# Shaping a minibinder against an Hpt domain

A lone phenylalanine sits among the leucines and charged side chains of a helical site on the target, an Hpt domain-containing protein from a Paracoccaceae bacterium.

Target sequence: MISWKRMDELRAELGDDDFEEVVGLFLDEVEGALQRLAATQSASALQEDLHALRGSALNLGMQQLATLCREAETMLERGDPGLPDIAPIAAAFDASRTLLAENRLIATG

Starting 84-residue minibinder: MSEGEEEEEKKKKRRKRLQKILRILVPRYDDMKRKAREYERRMEELGLEDDPKARRELRDMESEADSLERLIDKVREKLEELDQ

A model of the two together, with the target as the first chain:
């Protein structure tokens, strides 16, 4: 779900207050990308938004989210019929955000 | 301390925090860009330009770098706002 090693490395480099700010900026990026994915019906636009989302997920150590994004990108690259289901991607982000809040790595509320 | 002095001190602290964040993010971005270029060069040397796994790995590095760049740009915008 989340790479706690990646989070620990980032926290060690930044200190607690700066870590929280940087994580918040990445989370805002992820939320924006998810909103665009939910509104998108174009395969090329989905690929762009999945690329952006995967990058932010990798920086945050959100391994499940990054894997789901990669799988969706692979489906689009192969030309599989239909569009990838975005619901599991949104669910993985929600789960990862909850774990961050429960471990006090971001603000609750 | 007056309210004007308190606000100026908050701006100084905010600037120092943003500058510290850049000093950590910019080297991470530079390292990721270098790793991606080295990986791409190695793909060419090994004839793996079209290998699906190699392409995905390169794309991951590029995605990670692109995300870092956007964050760096955002932090620089915040710094510019403080300088006005």
């Amino acid at each position: 779900m989340i790479s706690w090693k990646r989070m620990d490395e980032l926290r060690a480099e930044l200190g607690d207050d700066d870590f929280e700010e940087v994580v918040g900026l990445f989370l805002d990026e992820v939320e924006g990308a998810l909103q665009r994915l939910a509104a998108t019906q174009s395969a090329s636009a989905l690929q762009e938004d999945l690329h952006a989302l995967r990058g932010s997920a990798l920086n945050l150590g959100m391994q499940q989210l990054a894997t789901l994004c990669r799988e969706a990108e692979t489906m689009l690259e192969r030309g599989d019929p239909g569009l990838p289901d975005i619901a599991p991607i949104a669910a993985a982000f929600d789960a990862s955000r909850t774990l961050l809040a429960e471990n006090r790595l971001i603000a609750t509320g | 301390m007056s309210e004007g002095e308190e606000e100026e001190e908050k701006k100084k602290k905010r600037r120092k925090r943003l500058q510290k964040i850049l000093r950590i993010l910019v080297p991470r971005y530079d390292d990721m860009k270098r790793k991606a270029r080295e990986y791409e060069r190695r793909m060419e040397e090994l004839g793996l330009e079209d290998d699906p796994k190699a392409r995905r790995e390169l794309r991951d590095m590029e995605s990670e770098a692109d995300s870092l760049e956007r964050l760096i740009d955002k932090v620089r915008e915040k710094l510019e706002e403080l300088d006005q």

The binder's first helix lay along the target's acidic E13, D18 and E21, while its second ran past H51 to N59 and reached that phenylalanine, F26. All structures and outcomes here were computed, not measured. Each design was built from and compared with the best so far, called the working design.

## 1. S63Q+R70Y

In helix 2, S63 hydrogen-bonded to target H51, while R70 touched target A52 and formed a salt bridge with E29. Honestly, the prediction looked like a step backward, and the pair was dropped. Q63 moved to target L58, Y70 hydrogen-bonded to E29, and salt bridges to target R54 and E77 disappeared. Either change could have been responsible.

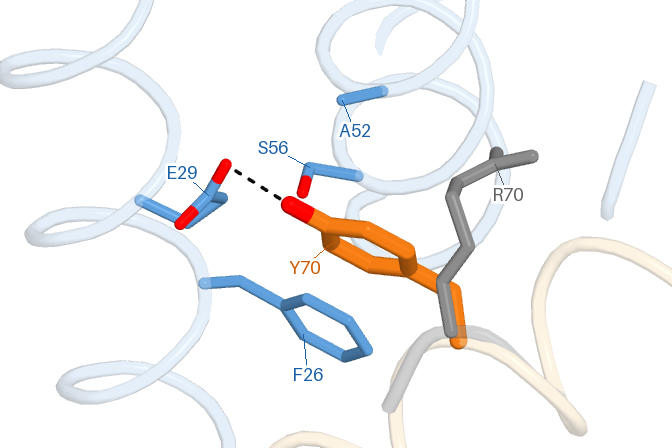
R70Y near target F26, E29, A52 and S56, with the old side chain overlaid in gray, the new in orange and target residues in blue. Only one of the repeated predictions is pictured each time, with dashes for its possible hydrogen bonds; the text counts only contacts that most of the models share.

## 2. I21M+M32Q

In helix 1, I21 rested against target D18, E21 and V22, while M32 had no steady partner. The takeaway was that predicted binding improved, making this the working design. M21 kept the same neighbors, and Q32 hydrogen-bonded to target R6. Methionine's flexibility, the new polar contact or both may have helped.

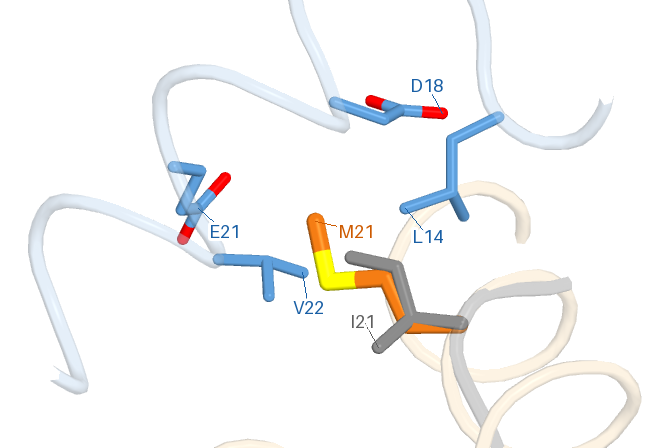
I21M beside target L14, D18, E21 and V22.

## 3. R17N+M21F

R17 in helix 1 formed salt bridges with target D18 and E21, which M21 also touched, along with V22. The modelled binding outlook was strongly negative, and neither change stayed. N17 managed only a hydrogen bond to D18, while F21 added target L25. Lost charge pairing or aromatic bulk could explain the decline.

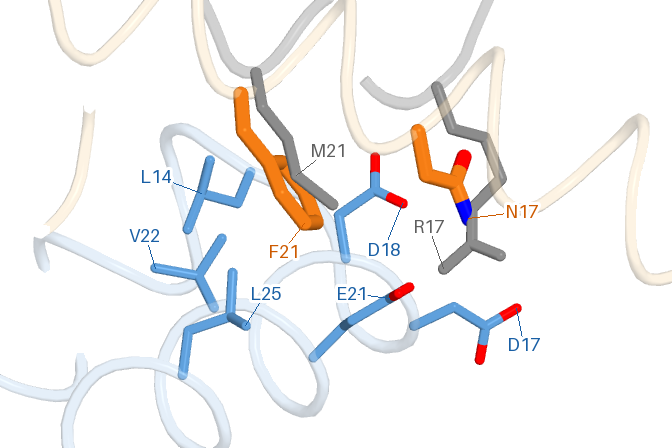
R17N+M21F with target L14, D17, D18, E21, V22 and L25.

## 4. R17N+R28P

R17 paired with target D18 and E21; farther along helix 1, R28 paired with target E13 and lay by L10 and R6. Per the model, these changes probably impaired recognition severely, so they were discarded. N17 again lacked the salt bridges, and P28 had no steady contact. Proline may also have strained the helix, although its effect was not isolated.

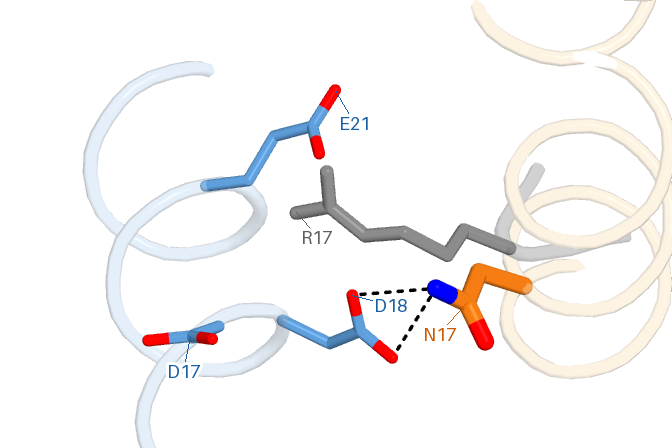
R17N facing target D17, D18 and E21.

## 5. L71V

L71 in helix 2 sat against the target's hydrophobic L25 and F26. Honestly, L71V looked like a large predicted improvement, and it was carried forward. Valine kept both partners, while binder S67 traded a hydrogen bond with target N59 for one with the S56 backbone. The shorter side chain perhaps let the helix settle better, though the contacts hardly explained so large a gain.

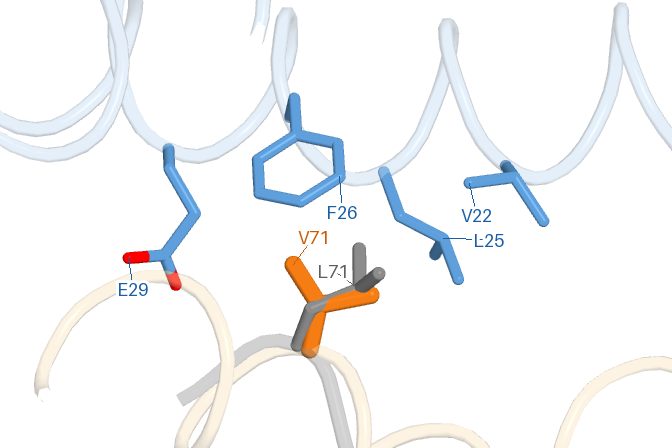
L71V against target V22, L25, F26 and E29.

## 6. M21L+S67T

M21 touched target D18, E21 and V22, while S67 in helix 2 lay on target G55 and hydrogen-bonded to S56. The takeaway was that computed binding deteriorated sharply, so the working design stood. L21 added target L14; T67 added target F26 but lost a hydrogen bond to S56. Both replacements introduce branching, which may have fitted poorly in either place.

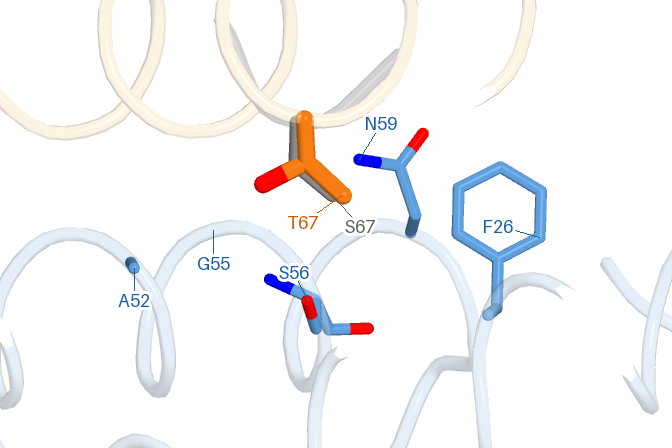
S67T among target F26, A52, G55, S56 and N59.

## 7. D60E

D60 in helix 2 formed a salt bridge with target R54. The predicted binding outlook was neutral, and aspartate stayed. E60 preserved the bridge and leaned on target R54 and L58, suggesting that charge mattered more than reach.

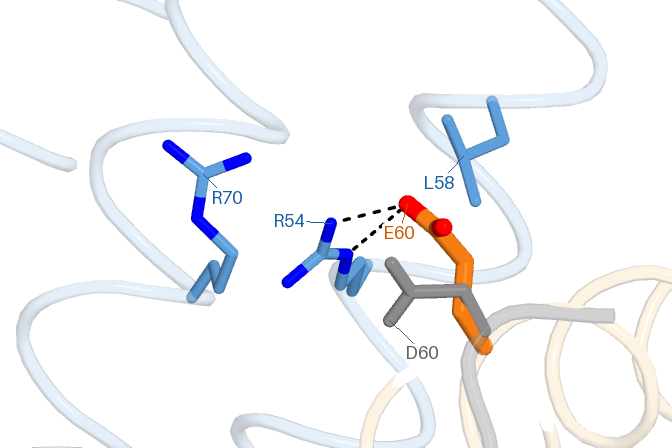
D60E near target R54, L58 and R70.

## 8. I24L

I24 in helix 1 nestled against target E13 and L14. Per the model, I24L probably impaired recognition, and it was set aside. Leucine touched the same residues, but binder K20 no longer rested on L14. Isoleucine's shape apparently suited this surface better, despite their similar hydrophobicity.

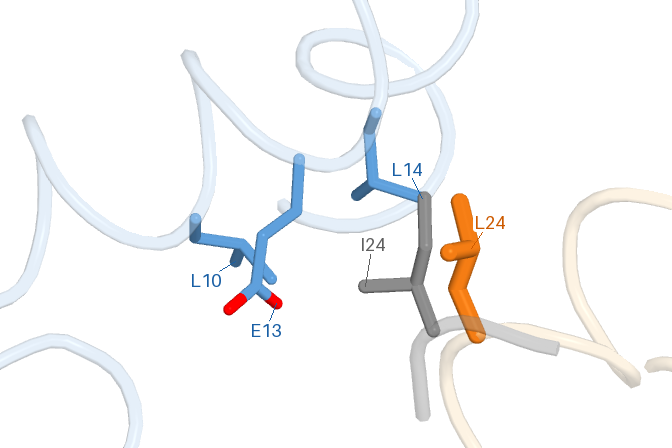
I24L beside target L10, E13 and L14.

## 9. L68I+V71A

In helix 2, L68 only grazed target F26 and N59, while V71 contacted target L25 and F26. Honestly, this looked like a predicted setback, and it went no further. I68 settled against N59, but A71 lost target L25. Alanine may have been too short, though the change at 68 could share the blame.

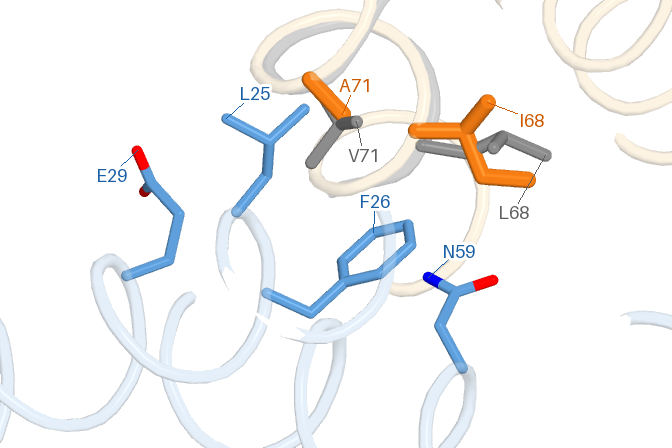
L68I+V71A with target L25, F26, E29 and N59.

## 10. R17Q+D60L

Both original residues made salt bridges, R17 to target D18 and E21, and D60 to target R54. The takeaway was that expected binding deteriorated, so both were retained. Q17 hydrogen-bonded to D18, and L60 lay against target R54 and L58. Neutral contacts seemingly could not replace charge pairing at one or both positions.

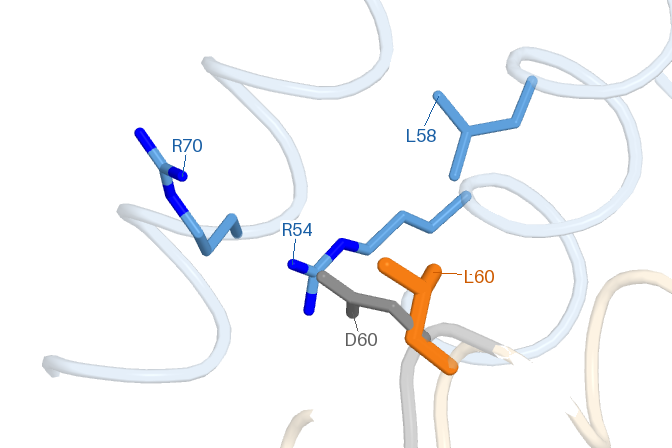
D60L near target R54, L58 and R70.

## 11. R28H+E49V

R28 touched target L10 and sat near the like-charged target R6; E49, in a binder loop, had no steady target contact. The modelled binding outlook was positive, and both changes joined the working design. H28 kept L10 and hydrogen-bonded to target R6 and E13, while V49 remained unengaged. Relief of charge repulsion was a plausible reason, but a contribution from the loop could not be excluded.

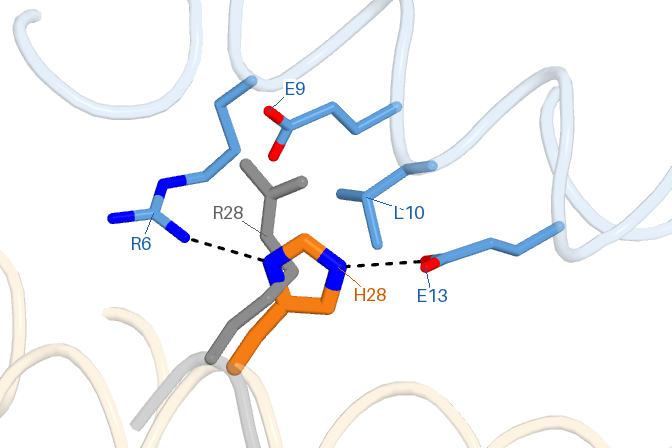
R28H among target R6, E9, L10 and E13.

## 12. L68R

By now, binder L68 contacted target R6, F26 and N59. Per the model, L68R probably weakened recognition, so leucine remained. R68 hydrogen-bonded to N59 but left the other two, and binder H28 and Q32 lost their hydrogen bonds to R6. A positive charge near that arginine may have unsettled the network.

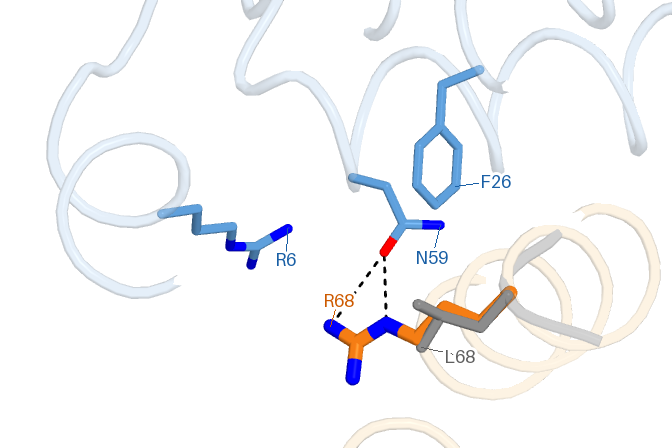
L68R with target R6, F26 and N59.

## 13. R17K+S63A

Binder R17 bridged target D18 and E21, and S63 rested on target H51. Honestly, the prediction looked like a wash, leaving the working design unchanged. K17 kept the salt bridge to D18, and A63 still touched H51. A positive charge at 17 and a small residue at 63 seemed sufficient.

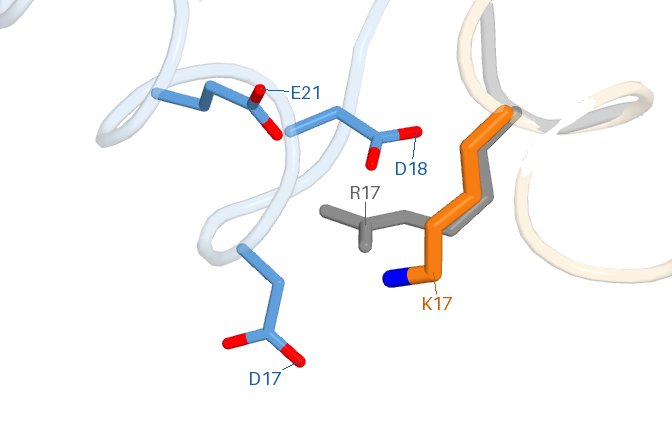
R17K facing target D17, D18 and E21.

## 14. D60V

Binder D60 paired with target R54 and touched L58. The takeaway for D60V was that predicted binding deteriorated, and it was dropped. Valine merely brushed those residues. Because this change stood alone, it gave more direct support for the value of an acid here.

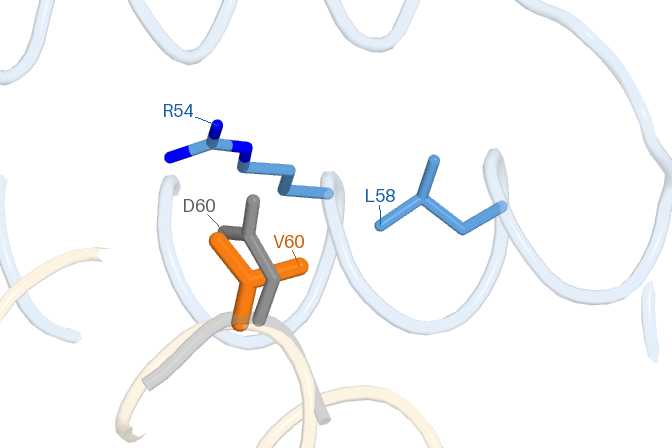
D60V beside target R54 and L58.

## 15. R70Y

Binder R70 formed a salt bridge with target E29 and hydrogen-bonded to the A52 backbone. The computed binding outlook was neutral, and arginine stayed. Y70 simply lay against E29, but binder S67 gained hydrogen bonds to target E29 and the S56 backbone, perhaps compensating. This cast suspicion on S63Q in design 1, although the surrounding sequence had since changed.

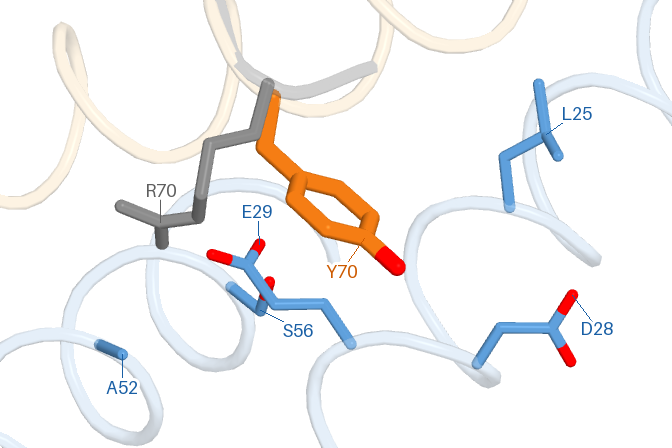
R70Y near target L25, D28, E29, A52 and S56.

## 16. D60W+E64L

D60 paired with target R54, while E64, a helical turn away, contacted target L58 and N59. Per the model, the pair probably impaired recognition greatly, and it was discarded. W60 touched R54 without a salt bridge. L64 kept the existing contacts, including a backbone hydrogen bond, but binder K35 now sat near target R6. Removing two acids may have left nearby positive charges poorly balanced.

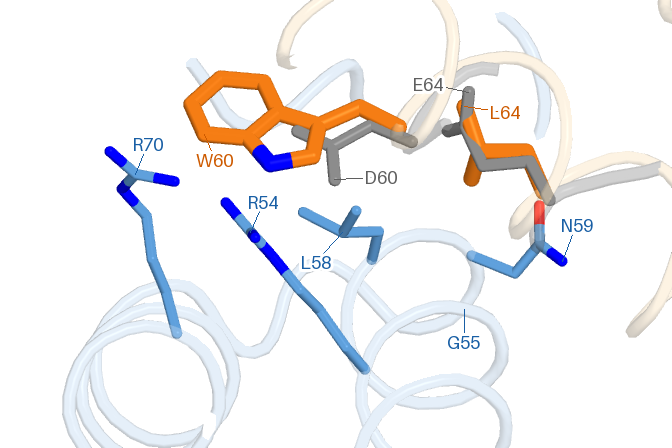
D60W+E64L with target R54, G55, L58, N59 and R70.

## 17. I24W+V71M

I24 lay against target E13 and L14, and V71 against target L25 and F26. Honestly, this looked like a large step backward in the prediction, and neither change was kept. W24 reached target L10 and V22 and hydrogen-bonded to E13, while M71 added target E29. Binder K20, M21 and L25 each lost a packing contact, suggesting that added bulk displaced neighbors.

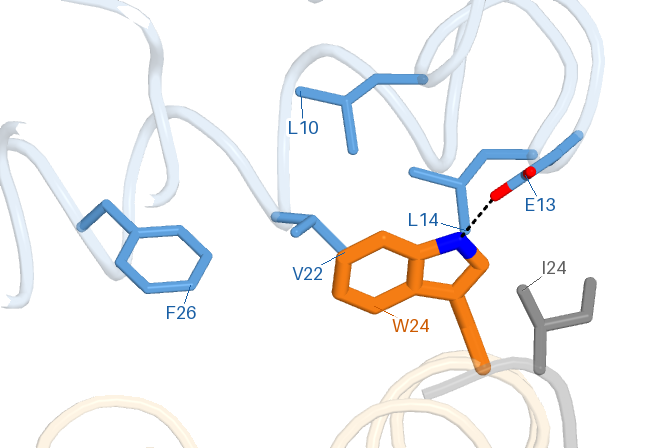
I24W among target L10, E13, L14, V22 and F26.

## What the target wants

The best was design 11, which combined I21M+R28H+M32Q+E49V+L71V. It was predicted to bind far better than the start, with a confidently modelled interface.

Final sequence: MSEGEEEEEKKKKRRKRLQKMLRILVPHYDDQKRKAREYERRMEELGLVDDPKARRELRDMESEADSLERVIDKVREKLEELDQ

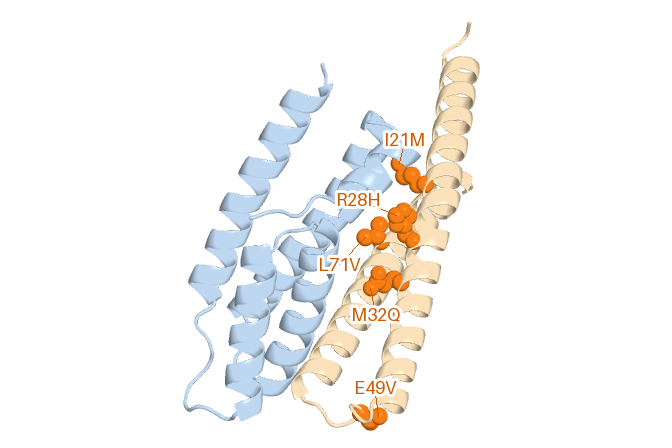
The final complex, with the target pale blue, the binder pale orange and side chains changed from the start as orange spheres.

On binder helix 1, the predictions favored positive charge toward target D18 and E21, supplied by R17 alongside the untested R14 and K20. Hydrophobic M21, I24 and L25 covered target L10, L14 and V22. Polar H28 and Q32 met target R6, although each arrived with a second change.

On helix 2, they favored an acid at 60 for target R54, leucine at 68 and, most clearly, compact valine at 71 against target L25 and F26. Paired changes gave weaker support for small residues at 63 and 67 and glutamate at 64, while position 70 accepted arginine or tyrosine.

The predictions argued against losing the acid at 60, placing arginine at 68 or swapping I24 for leucine. Less directly, they discouraged a neutral residue at 17, proline at 28 and aromatic rings at 21 or 24. Matching charge and shape appeared to matter more than touching additional residues.